A nanobody against a DUF2171 domain-containing protein

A tryptophan, the only one in the target sequence, lies on a strand at the site studied here, in company with an aspartate, serines, valines and a nearby histidine. The target is a DUF2171 domain-containing protein from a Deltaproteobacteria bacterium, possibly a single domain of it, and the binder is a 117-residue nanobody. All structures and outcomes below were predicted by computation, and none was measured in an assay.

Target sequence: MDNQDRPAPPAASAPADQFYRGRIVRLSSGRQSGVVQSYSTGREIPFAFAHVVVLGDKRRFDDLHIATEVAYDVSWTSSGLRISVMKILN

Starting nanobody sequence: QVQLQESGGGLVQPGGSLRLSCAASGSITSINNAGWYRQAPGKQREPVAISGSGGRTDYAEPVKGRFTISRDNAQNKVYLQMNSLKPEDTAVYYCWLFALGLDPPSWGQGTQVTVSS

Backbone model:
């Protein structure tokens, strides 16, 4: 889906069947939100957990901590680039 | 403003195949990510397949090699080809998608798949 005619997701290209990778750098438990920093680009991408499709066995906000590694994908919303899909890796 | 309708479910024998479709209606410009969940009676909803940006796909372990997700962005449709079906695949299947400029994601109403002899 990525094309030069659209707002760009994080620039890193991955082999087919792999998500982007990053880590949690900020969390707000009161709003159940946070920020992922991309390993490949260093870009910080926010999320609201209620809007994220979470994959894998760990699927609760309480499974996230600072430095938790995630696989992720993004979507361009009316408020900007956001994490849309997340898999909690550790 | 976006509504999703799943179809293509039904009763099939073990080893059979089904193709699920998910049609999106409303004002939608581009699908960024899409996927399928399933939920069996008395169990939590679990992810099945995802079609992500950049041609990325991922599948739950029990379905790898048997299920294939695809999509037609021009028609705003998402598909799940299910081959070599097993009784364990019996569930209601739901599609979801993220579209450009929309927040939060849209969810469908589900289609029943029953694999039984």
């Amino acid at each position: 889906m990525d094309n030069q005619d659209r707002p760009a997701p994080p620039a890193a290209s991955a082999p087919a069947d792999q998500f982007y990778r990053g880590r949690i750098v900020r969390l707000s438990s009161g709003r159940q939100s946070g920020v992922v920093q991309s390993y490949s680009t260093g870009r910080e991408i926010p999320f609201a957990f209620a809007h994220v499709v979470v994959l894998g066995d760990k699927r609760r906000f309480d499974d996230l901590h600072i430095a938790t590694e995630v696989a992720y994908d993004v979507s361009w919303t009316s408020s900007g680039l956001r994490i849309s899909v997340m898999k909690i890796l550790n | 403003q976006v509504q999703l309708q799943e179809s293509g479910g039904g009763l099939v024998q073990p080893g059979g195949s089904l193709r699920l479709s998910c049609a999106a209606s409303g004002s939608i410009t581009s699908i960024n990510n899409a996927g399928w969940y399933r939920q069996a009676p008395g169990k939590q909803r679990e992810p099945v397949a995802i079609s992500g940006s950049g041609g990325r796909t991922d599948y739950a372990e029990p379905v790898k090699g048997r299920f294939t997700i695809s999509r037609d962005n021009a028609q705003n449709k998402v598909y799940l080809q299910m081959n070599s079906l097993k009784p364990e695949d019996t569930a209601v299947y739901y599609c979801w998608l993220f579209a450009l400029g929309l927040d939060p994601p849209s969810w469908g109403q589900g289609t029943q798949v029953t694999v039984s002899s």

Residues are numbered sequentially along each chain, without an antibody numbering scheme. Substitutions always belong to the binder, and the residues named as their contacts belong to the target. Each round was made on, and compared with, the best design up to that point, called the working design.

Round 1 made I50L+R56E in CDR2. Ile50 had rested against the target's Phe19, Leu55 and Val85, while Arg56 lay on Phe19 and Tyr20 and hydrogen-bonded to the latter. The predicted effect was strongly negative, and no reliable binding pose emerged. Glutamate may have been unwelcome near the target's Asp17, though the reshaped side chain at position 50 could also have contributed.

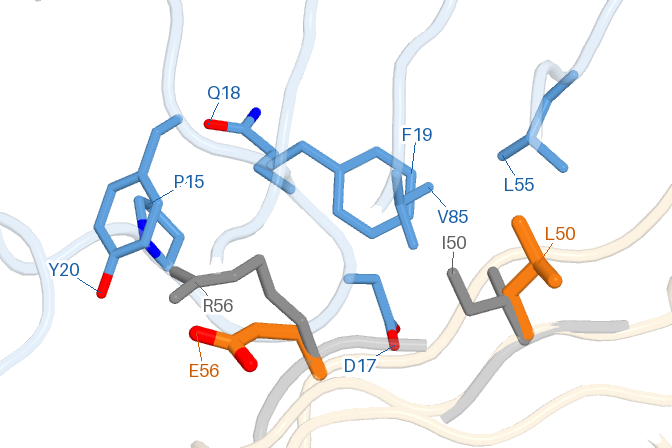
I50L+R56E overlaid on the earlier pose near target Asp17, Phe19, Tyr20, Leu55 and Val85, with old side chains gray, new ones orange and target residues blue. Here and below, any dashes link polar atoms that lie close in one sampled model; the text goes by what most predictions agree on, which may be fewer bonds.

Round 2 paired S53P+F98L. In CDR2, Ser53 had hydrogen-bonded to the target's Asp73 through both side chain and backbone; in CDR3, Phe98 had covered Val53, Ser75 and Ser84. The modelled interface deteriorated sharply, leaving no trustworthy pose. Proline has neither a hydroxyl nor a backbone NH to offer an aspartate, and leucine covers less surface than phenylalanine, so either loss might have been responsible.

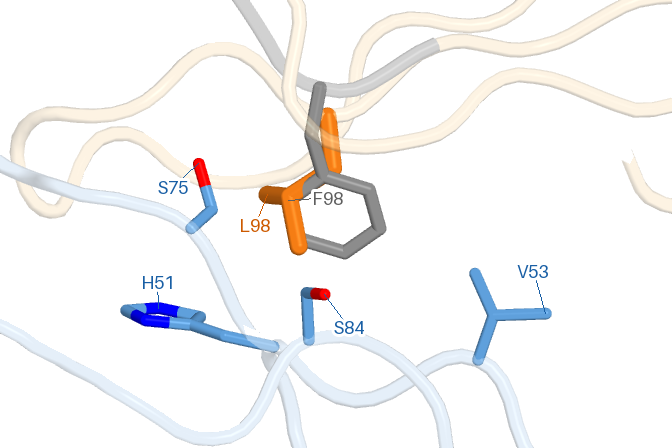
F98L overlaid on the earlier pose, beside target His51, Val53, Ser75 and Ser84.

In round 3, N33V+F98M replaced the same phenylalanine along with Asn33 of CDR1, which had hydrogen-bonded to the target's Asp73, Ser84 and Val74 backbone and touched Val85. The predicted effect was again very negative, and the binder could not be placed with confidence. Valine cannot reproduce an amide's hydrogen bonds, and flexible methionine may have been a poor stand-in for a ring.

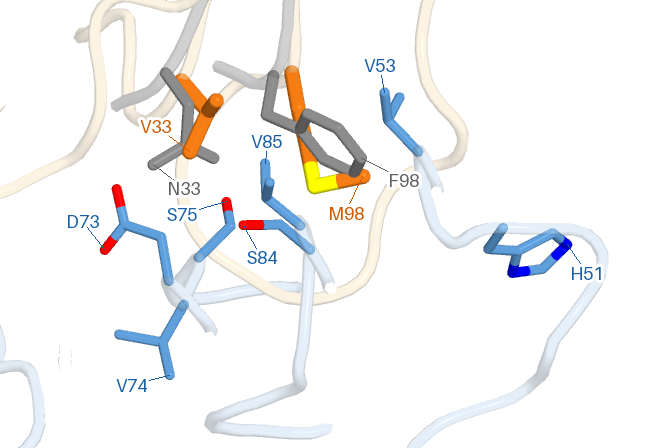
N33V+F98M overlaid on the earlier pose, among target Val53, Asp73, Val74, Ser75, Ser84 and Val85.

Round 4 combined N33D+L100G, altering that asparagine and the CDR3 leucine that leaned on the target's Trp76. The modelled interface deteriorated severely, with no dependable pose. Aspartate has nearly the shape of asparagine, but its charged side chain cannot donate a hydrogen bond and would probably be repelled by target Asp73. Glycine may also have loosened the loop.

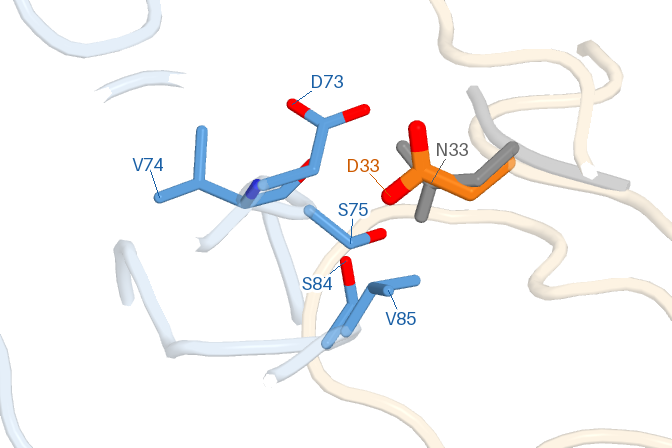
N33D overlaid on the earlier pose, next to target Asp73, Val74, Ser84 and Val85.

Round 5 made L100S alone, again removing the leucine from the target's Trp76. The predicted effect was positive, and the variant became the working design. Ser100 only grazed the tryptophan, but binder Asn32 gained a hydrogen bond to the Trp76 backbone. The leucine's hydrophobic contact was evidently dispensable, and a small polar residue may have let the neighbouring loops settle more comfortably.

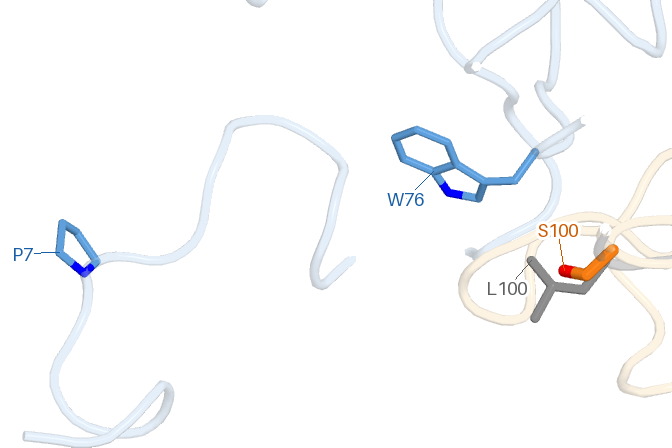
L100S with target Pro7 and Trp76.

Round 6 introduced R56M+D58E in CDR2. Arg56 had lain along the target's Gln18, Phe19 and Tyr20, hydrogen-bonding to the tyrosine, and Asp58 had touched Phe19 and formed a salt bridge with Lys87. The modelled interface was essentially unchanged, and the pair was not kept. Met56 lay against Asp17, Gln18 and Phe19, while Glu58 preserved the salt bridge. A long uncharged chain could apparently do much of arginine's work, at least in this combination.

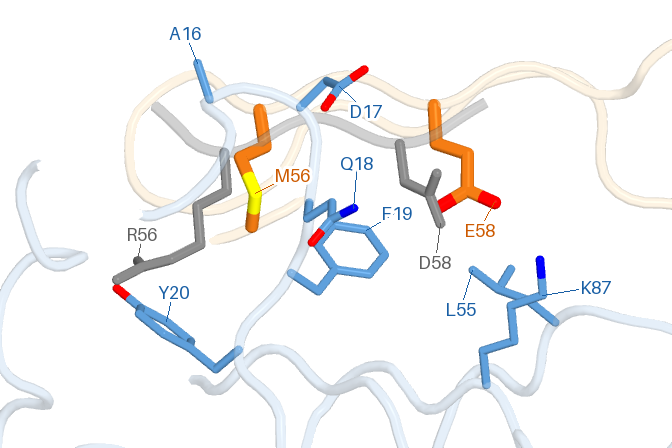
R56M+D58E beside target Asp17, Gln18, Phe19, Tyr20 and Lys87.

In round 7, P105S replaced a CDR3 proline that sat against the target's His51. The predicted effect was negative. Serine made no lasting contact, and binder Asn32 lost its bond to the Trp76 backbone. The proline ring probably both supplied a surface for the histidine and stiffened the end of the loop.

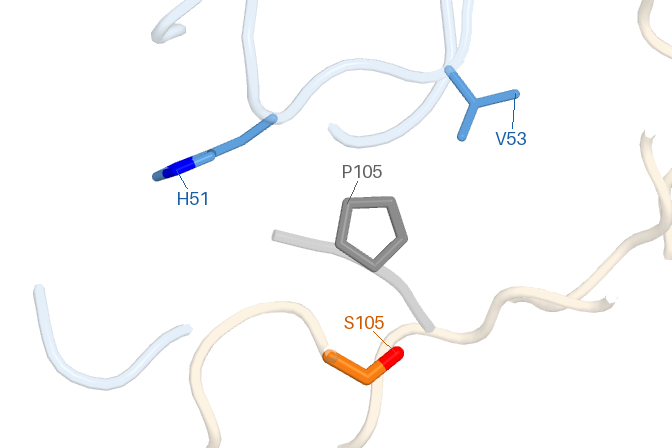
P105S near target His51 and Val53.

Round 8 made N32H+F98L. Asn32 in CDR1 had lain against the target's Ser75, hydrogen-bonding to it and to the Trp76 backbone, and Phe98 was the ring over Val53, Ser75 and Ser84. The modelled interface deteriorated greatly, and no credible pose was found. Histidine may have been too bulky beside the strand. Leucine at position 98 had now appeared twice with this result, although never alone.

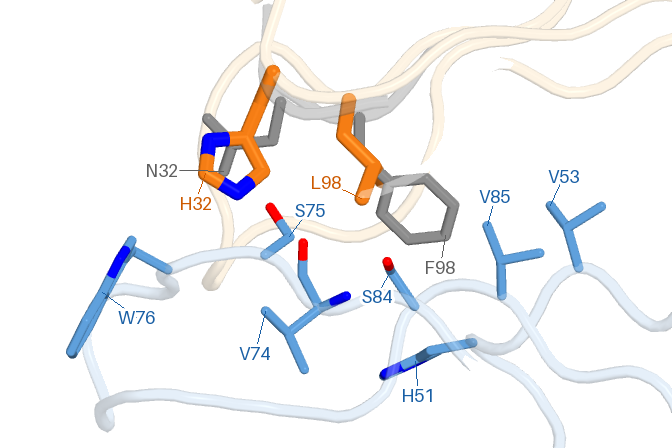
N32H+F98L overlaid on the earlier pose, around target Val53, Ser75, Trp76 and Ser84.

Round 9 applied G52N+S53R to CDR2, where Gly52 had only brushed the target's Phe19 and Asp73, and Ser53 had hydrogen-bonded to that aspartate. A strongly negative effect was predicted, with the binder's position left uncertain. Arginine complements aspartate in charge, but enlarging two adjacent small residues may have crowded a close-fitting turn.

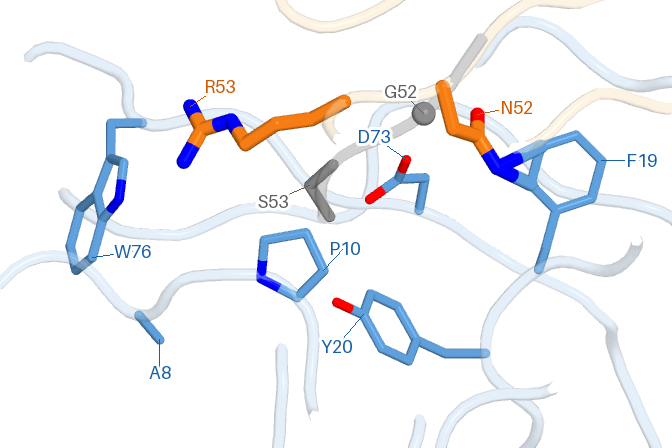
G52N+S53R with target Phe19, Tyr20, Asp73 and Trp76.

Round 10 replaced two glycines through G55A+G101P. Gly55 in CDR2 had no persistent contact, whereas Gly101 in CDR3 shared a main-chain hydrogen bond with the target's Trp76. The modelled interface deteriorated badly and yielded no reliable pose. Proline lacks the backbone NH and restricts the chain, which plausibly disrupted that pairing. Alanine could also have strained the CDR2 turn.

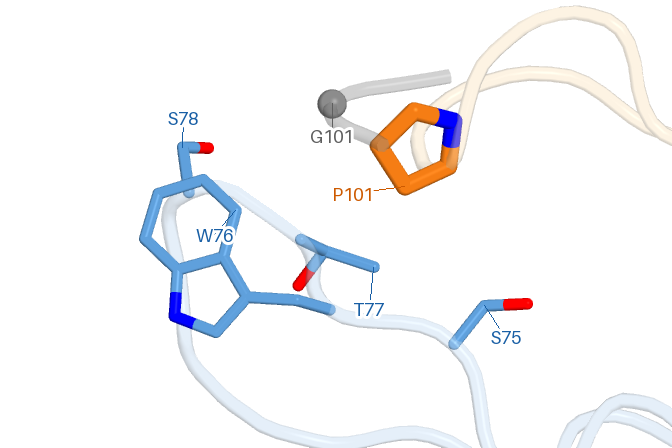
G101P beside target Ser75, Trp76, Thr77 and Ser78.

Round 11 brought G54R+F98W. Gly54 in CDR2 had made no regular contact, and Phe98 still covered the target's Val53, Ser75 and Ser84. The modelled interface improved, and both substitutions entered the working design. Trp98 lay against His51, Ser75 and Ser84 and hydrogen-bonded to the Ser84 backbone, while Arg54 just reached Ala16 and Tyr20. Binder Asn32 gave up its bond to Trp76. An indole, which combines a broad ring with an NH donor, seems suited to this partly polar surface, but the arginine's share in the gain was not separated out.

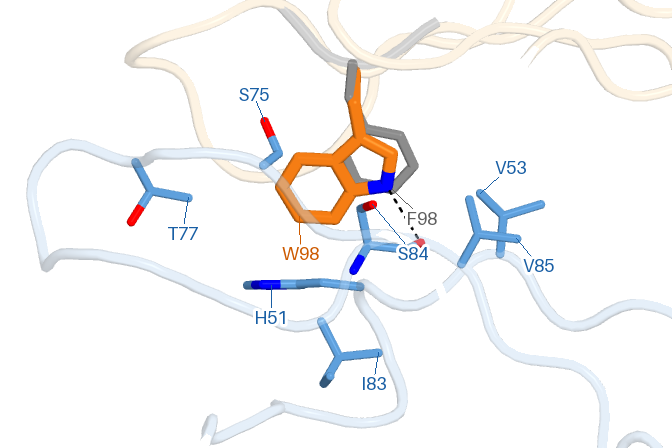
F98W among target His51, Val53, Ser75 and Ser84.

Round 12 made I50L+G101S, changing the isoleucine on the target's Phe19, Leu55 and Val85 and the glycine paired with Trp76. The predicted effect was negative. Leu50 kept Phe19 and Val85 but lost Leu55, and Ser101 merely skimmed Ser78, without the main-chain bond. Other contacts loosened too, including the bond from binder Asn33 to the Val74 backbone. Isoleucine's branching may fit the hydrophobic patch better, and glycine may permit a backbone shape that other residues resist.

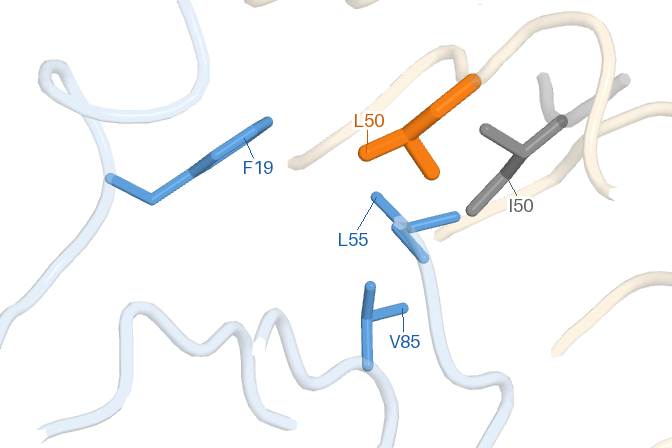
I50L against target Phe19, Leu55 and Val85.

In round 13, T57I+A99P altered two residues with only glancing contacts, Thr57 of CDR2 near the target's Asp17 and Phe19, and Ala99 of CDR3 near Ser75 and Trp76. The modelled interface deteriorated sharply. Ile57 had no stable contact and Pro99 remained marginal, so their own contacts explain little. Binder Asn33, however, lost Val85 and its bond to the Val74 backbone, which bonded to binder Asn32 instead. The loops may have shifted along the strand.

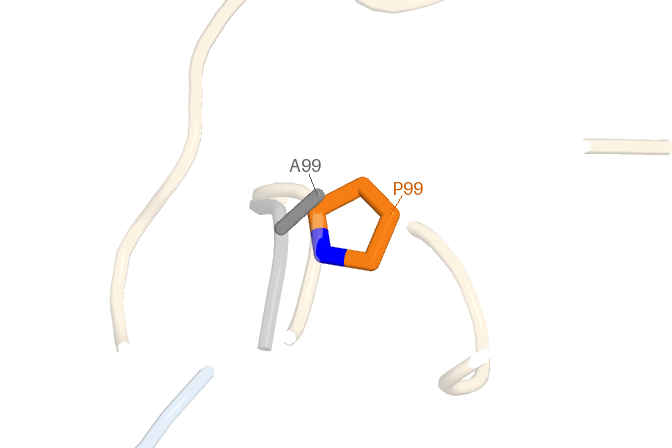
A99P, with no target residue near enough to be drawn.

Round 14 combined N33K+R56T. Asn33 had held its network with the target's Asp73, Val74, Ser84 and Val85, and Arg56 now stretched from Asp17 to Tyr20, bonding to the Gln18 backbone. The predicted effect was heavily negative, and no convincing pose remained. Despite its favorable charge, lysine was probably too long to replace the compact amide, while threonine would lack arginine's reach.

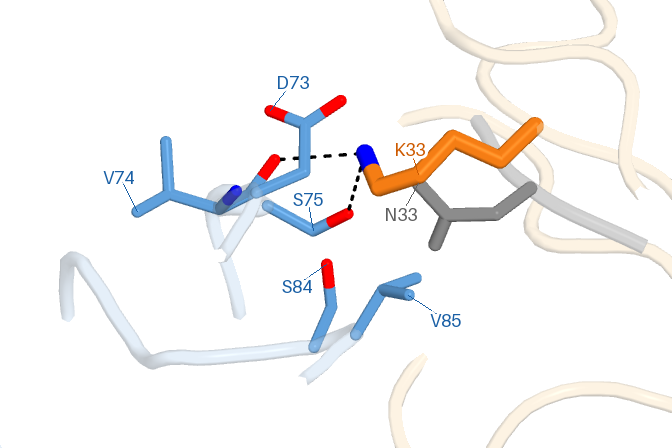
N33K with target Asp73, Val74, Ser84 and Val85.

Round 15 made W98K+S100G. Trp98 had covered the target's His51, Ser75 and Ser84 and bonded to the Ser84 backbone, and Ser100 had lightly touched Ser75 and Trp76. The modelled interface deteriorated. Lys98 hydrogen-bonded to the His51 backbone and still touched Ser84, while Gly100 scarcely met Trp76. A new hydrogen bond apparently did not make up for the lost ring surface, the added loop flexibility, or both.

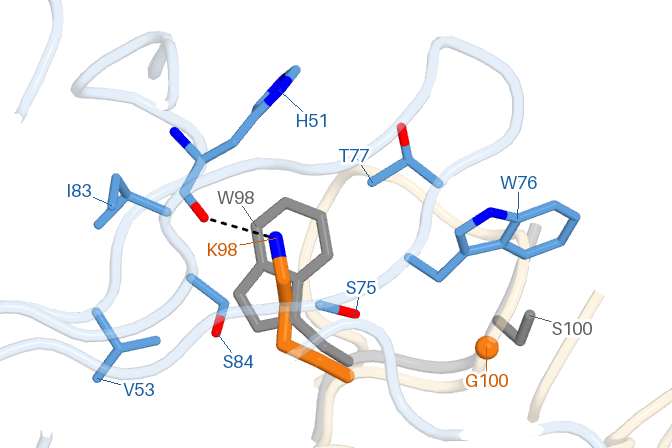
W98K+S100G near target His51, Ser75, Trp76 and Ser84.

Round 16 made the single substitution A99E, at the alanine that brushed the target's Ser75 and Trp76. Its predicted effect was strongly negative, and the complex had no dependable pose. So faint a contact cannot explain this directly. The position may need a small residue to preserve the shape of CDR3, which would also fit the earlier result with proline.

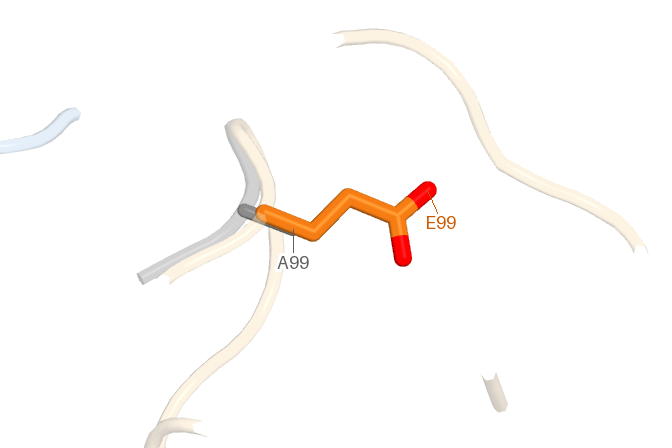
A99E, with no target residue within drawing range.

Round 17 made G52N+S53G, at the glycine skirting the target's Phe19 and Asp73 and the serine bonded to Asp73. The modelled interface deteriorated greatly. Asn52 lay on Phe19 and hydrogen-bonded to Asp73, and binder Arg54 formed a salt bridge with the same aspartate. Gly53 lost contact, however, and binder Asn33 lost its bond to the Val74 backbone. The original geometry around Asp73 seemed to matter more than simply supplying it with partners.

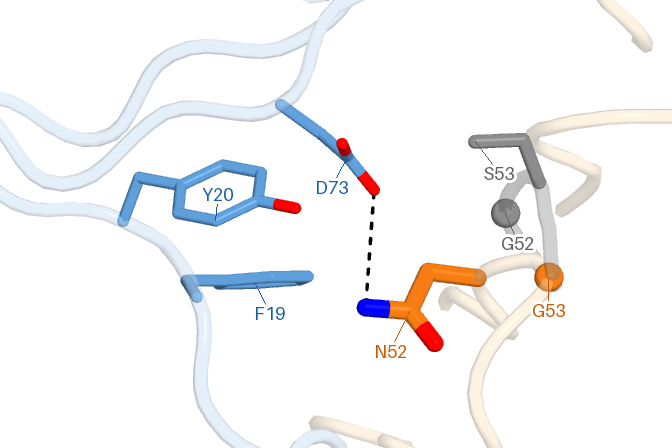
G52N+S53G beside target Phe19, Tyr20 and Asp73.

Round 18 introduced L102Y+D103S in CDR3. Leu102 had made slight contact with the target's Trp76 and Thr77. Asp103 rested on Thr77 but no longer had its starting hydrogen bond to His51. The predicted effect was positive, and the pair joined the working design. Ser103 kept Thr77 and hydrogen-bonded to His51, while Tyr102 stayed as peripheral as the leucine. A small neutral hydroxyl may suit the histidine better here, although a contribution from the tyrosine cannot be excluded.

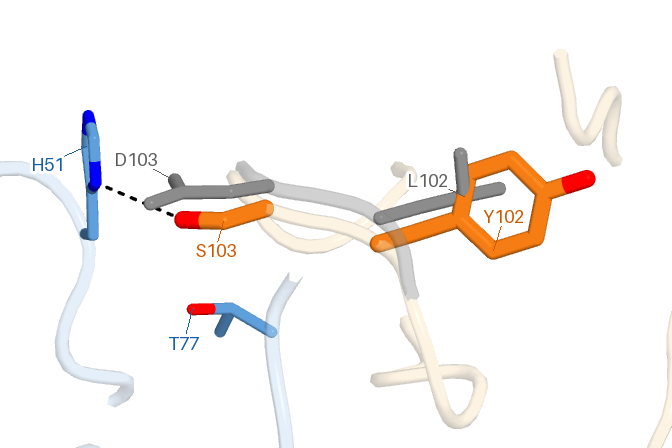
L102Y+D103S with target His51 and Thr77.

Round 19 made R56S+P104E. Arg56 had spanned the target's Asp17 to Tyr20 and bonded to the backbones of Ala16 and Gln18, and Pro104 had lain against His51. The modelled interface deteriorated. Ser56 touched only Gln18 and Phe19. Glu104 touched and hydrogen-bonded to His51, but binder Ser103 traded its side-chain bond to the histidine for a backbone one, and binder Trp98 lost its bond to Ser84. Shorter reach in CDR2 and a less rigid CDR3 were both plausible causes.

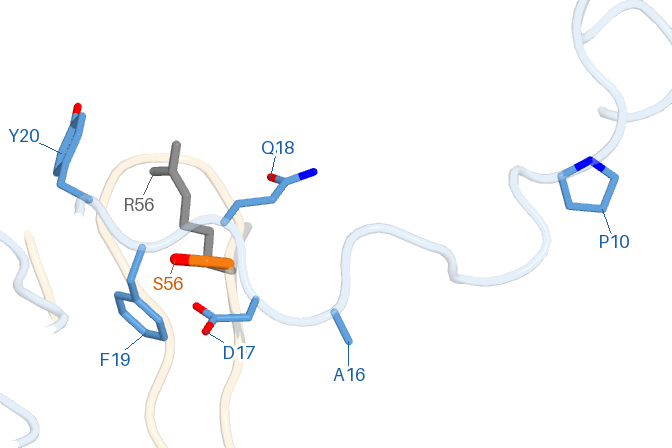
R56S near target Ala16, Asp17, Gln18, Phe19 and Tyr20.

The best design overall was therefore that of round 18, carrying G54R+F98W+L100S+L102Y+D103S. Its modelled interface was greatly improved over the start and was predicted with confidence.

Final nanobody sequence: QVQLQESGGGLVQPGGSLRLSCAASGSITSINNAGWYRQAPGKQREPVAISGSRGRTDYAEPVKGRFTISRDNAQNKVYLQMNSLKPEDTAVYYCWLWASGYSPPSWGQGTQVTVSS

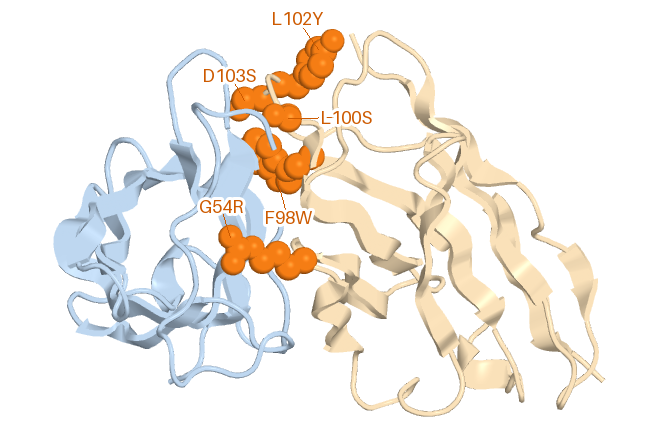
The whole final complex, with the target pale blue, the binder pale orange and the side chains that differ from the start as orange spheres.

Against this target, the predictions favor compact polar residues along the strand from Asp73 to Trp76: binder Asn32 at Ser75, Asn33 among Asp73, Val74 and Ser84, and Ser53 at Asp73, with Gly101 pairing with the Trp76 backbone. They favor a large aromatic residue at binder position 98, with tryptophan in the best design, and small residues at 99 and 100. The target's His51 was best served by binder Ser103, Pro104 and Pro105. Its hydrophobic Phe19, Val53, Leu55 and Val85 were covered by binder Ile50 and by Tyr37, Pro47 and Trp96, the last three never varied. A long side chain at binder position 56 suited the target's Asp17 to Tyr20 loop, and an acid at 58 paired with its Lys87.

The predictions disfavor glutamate at binder position 99 and serine in place of Pro105, each tested alone. On the weaker evidence of paired substitutions, they also disfavor replacing Asn33, Gly52, Ser53 or Gly101, removing the ring at 98, and shortening or reversing the charge of Arg56.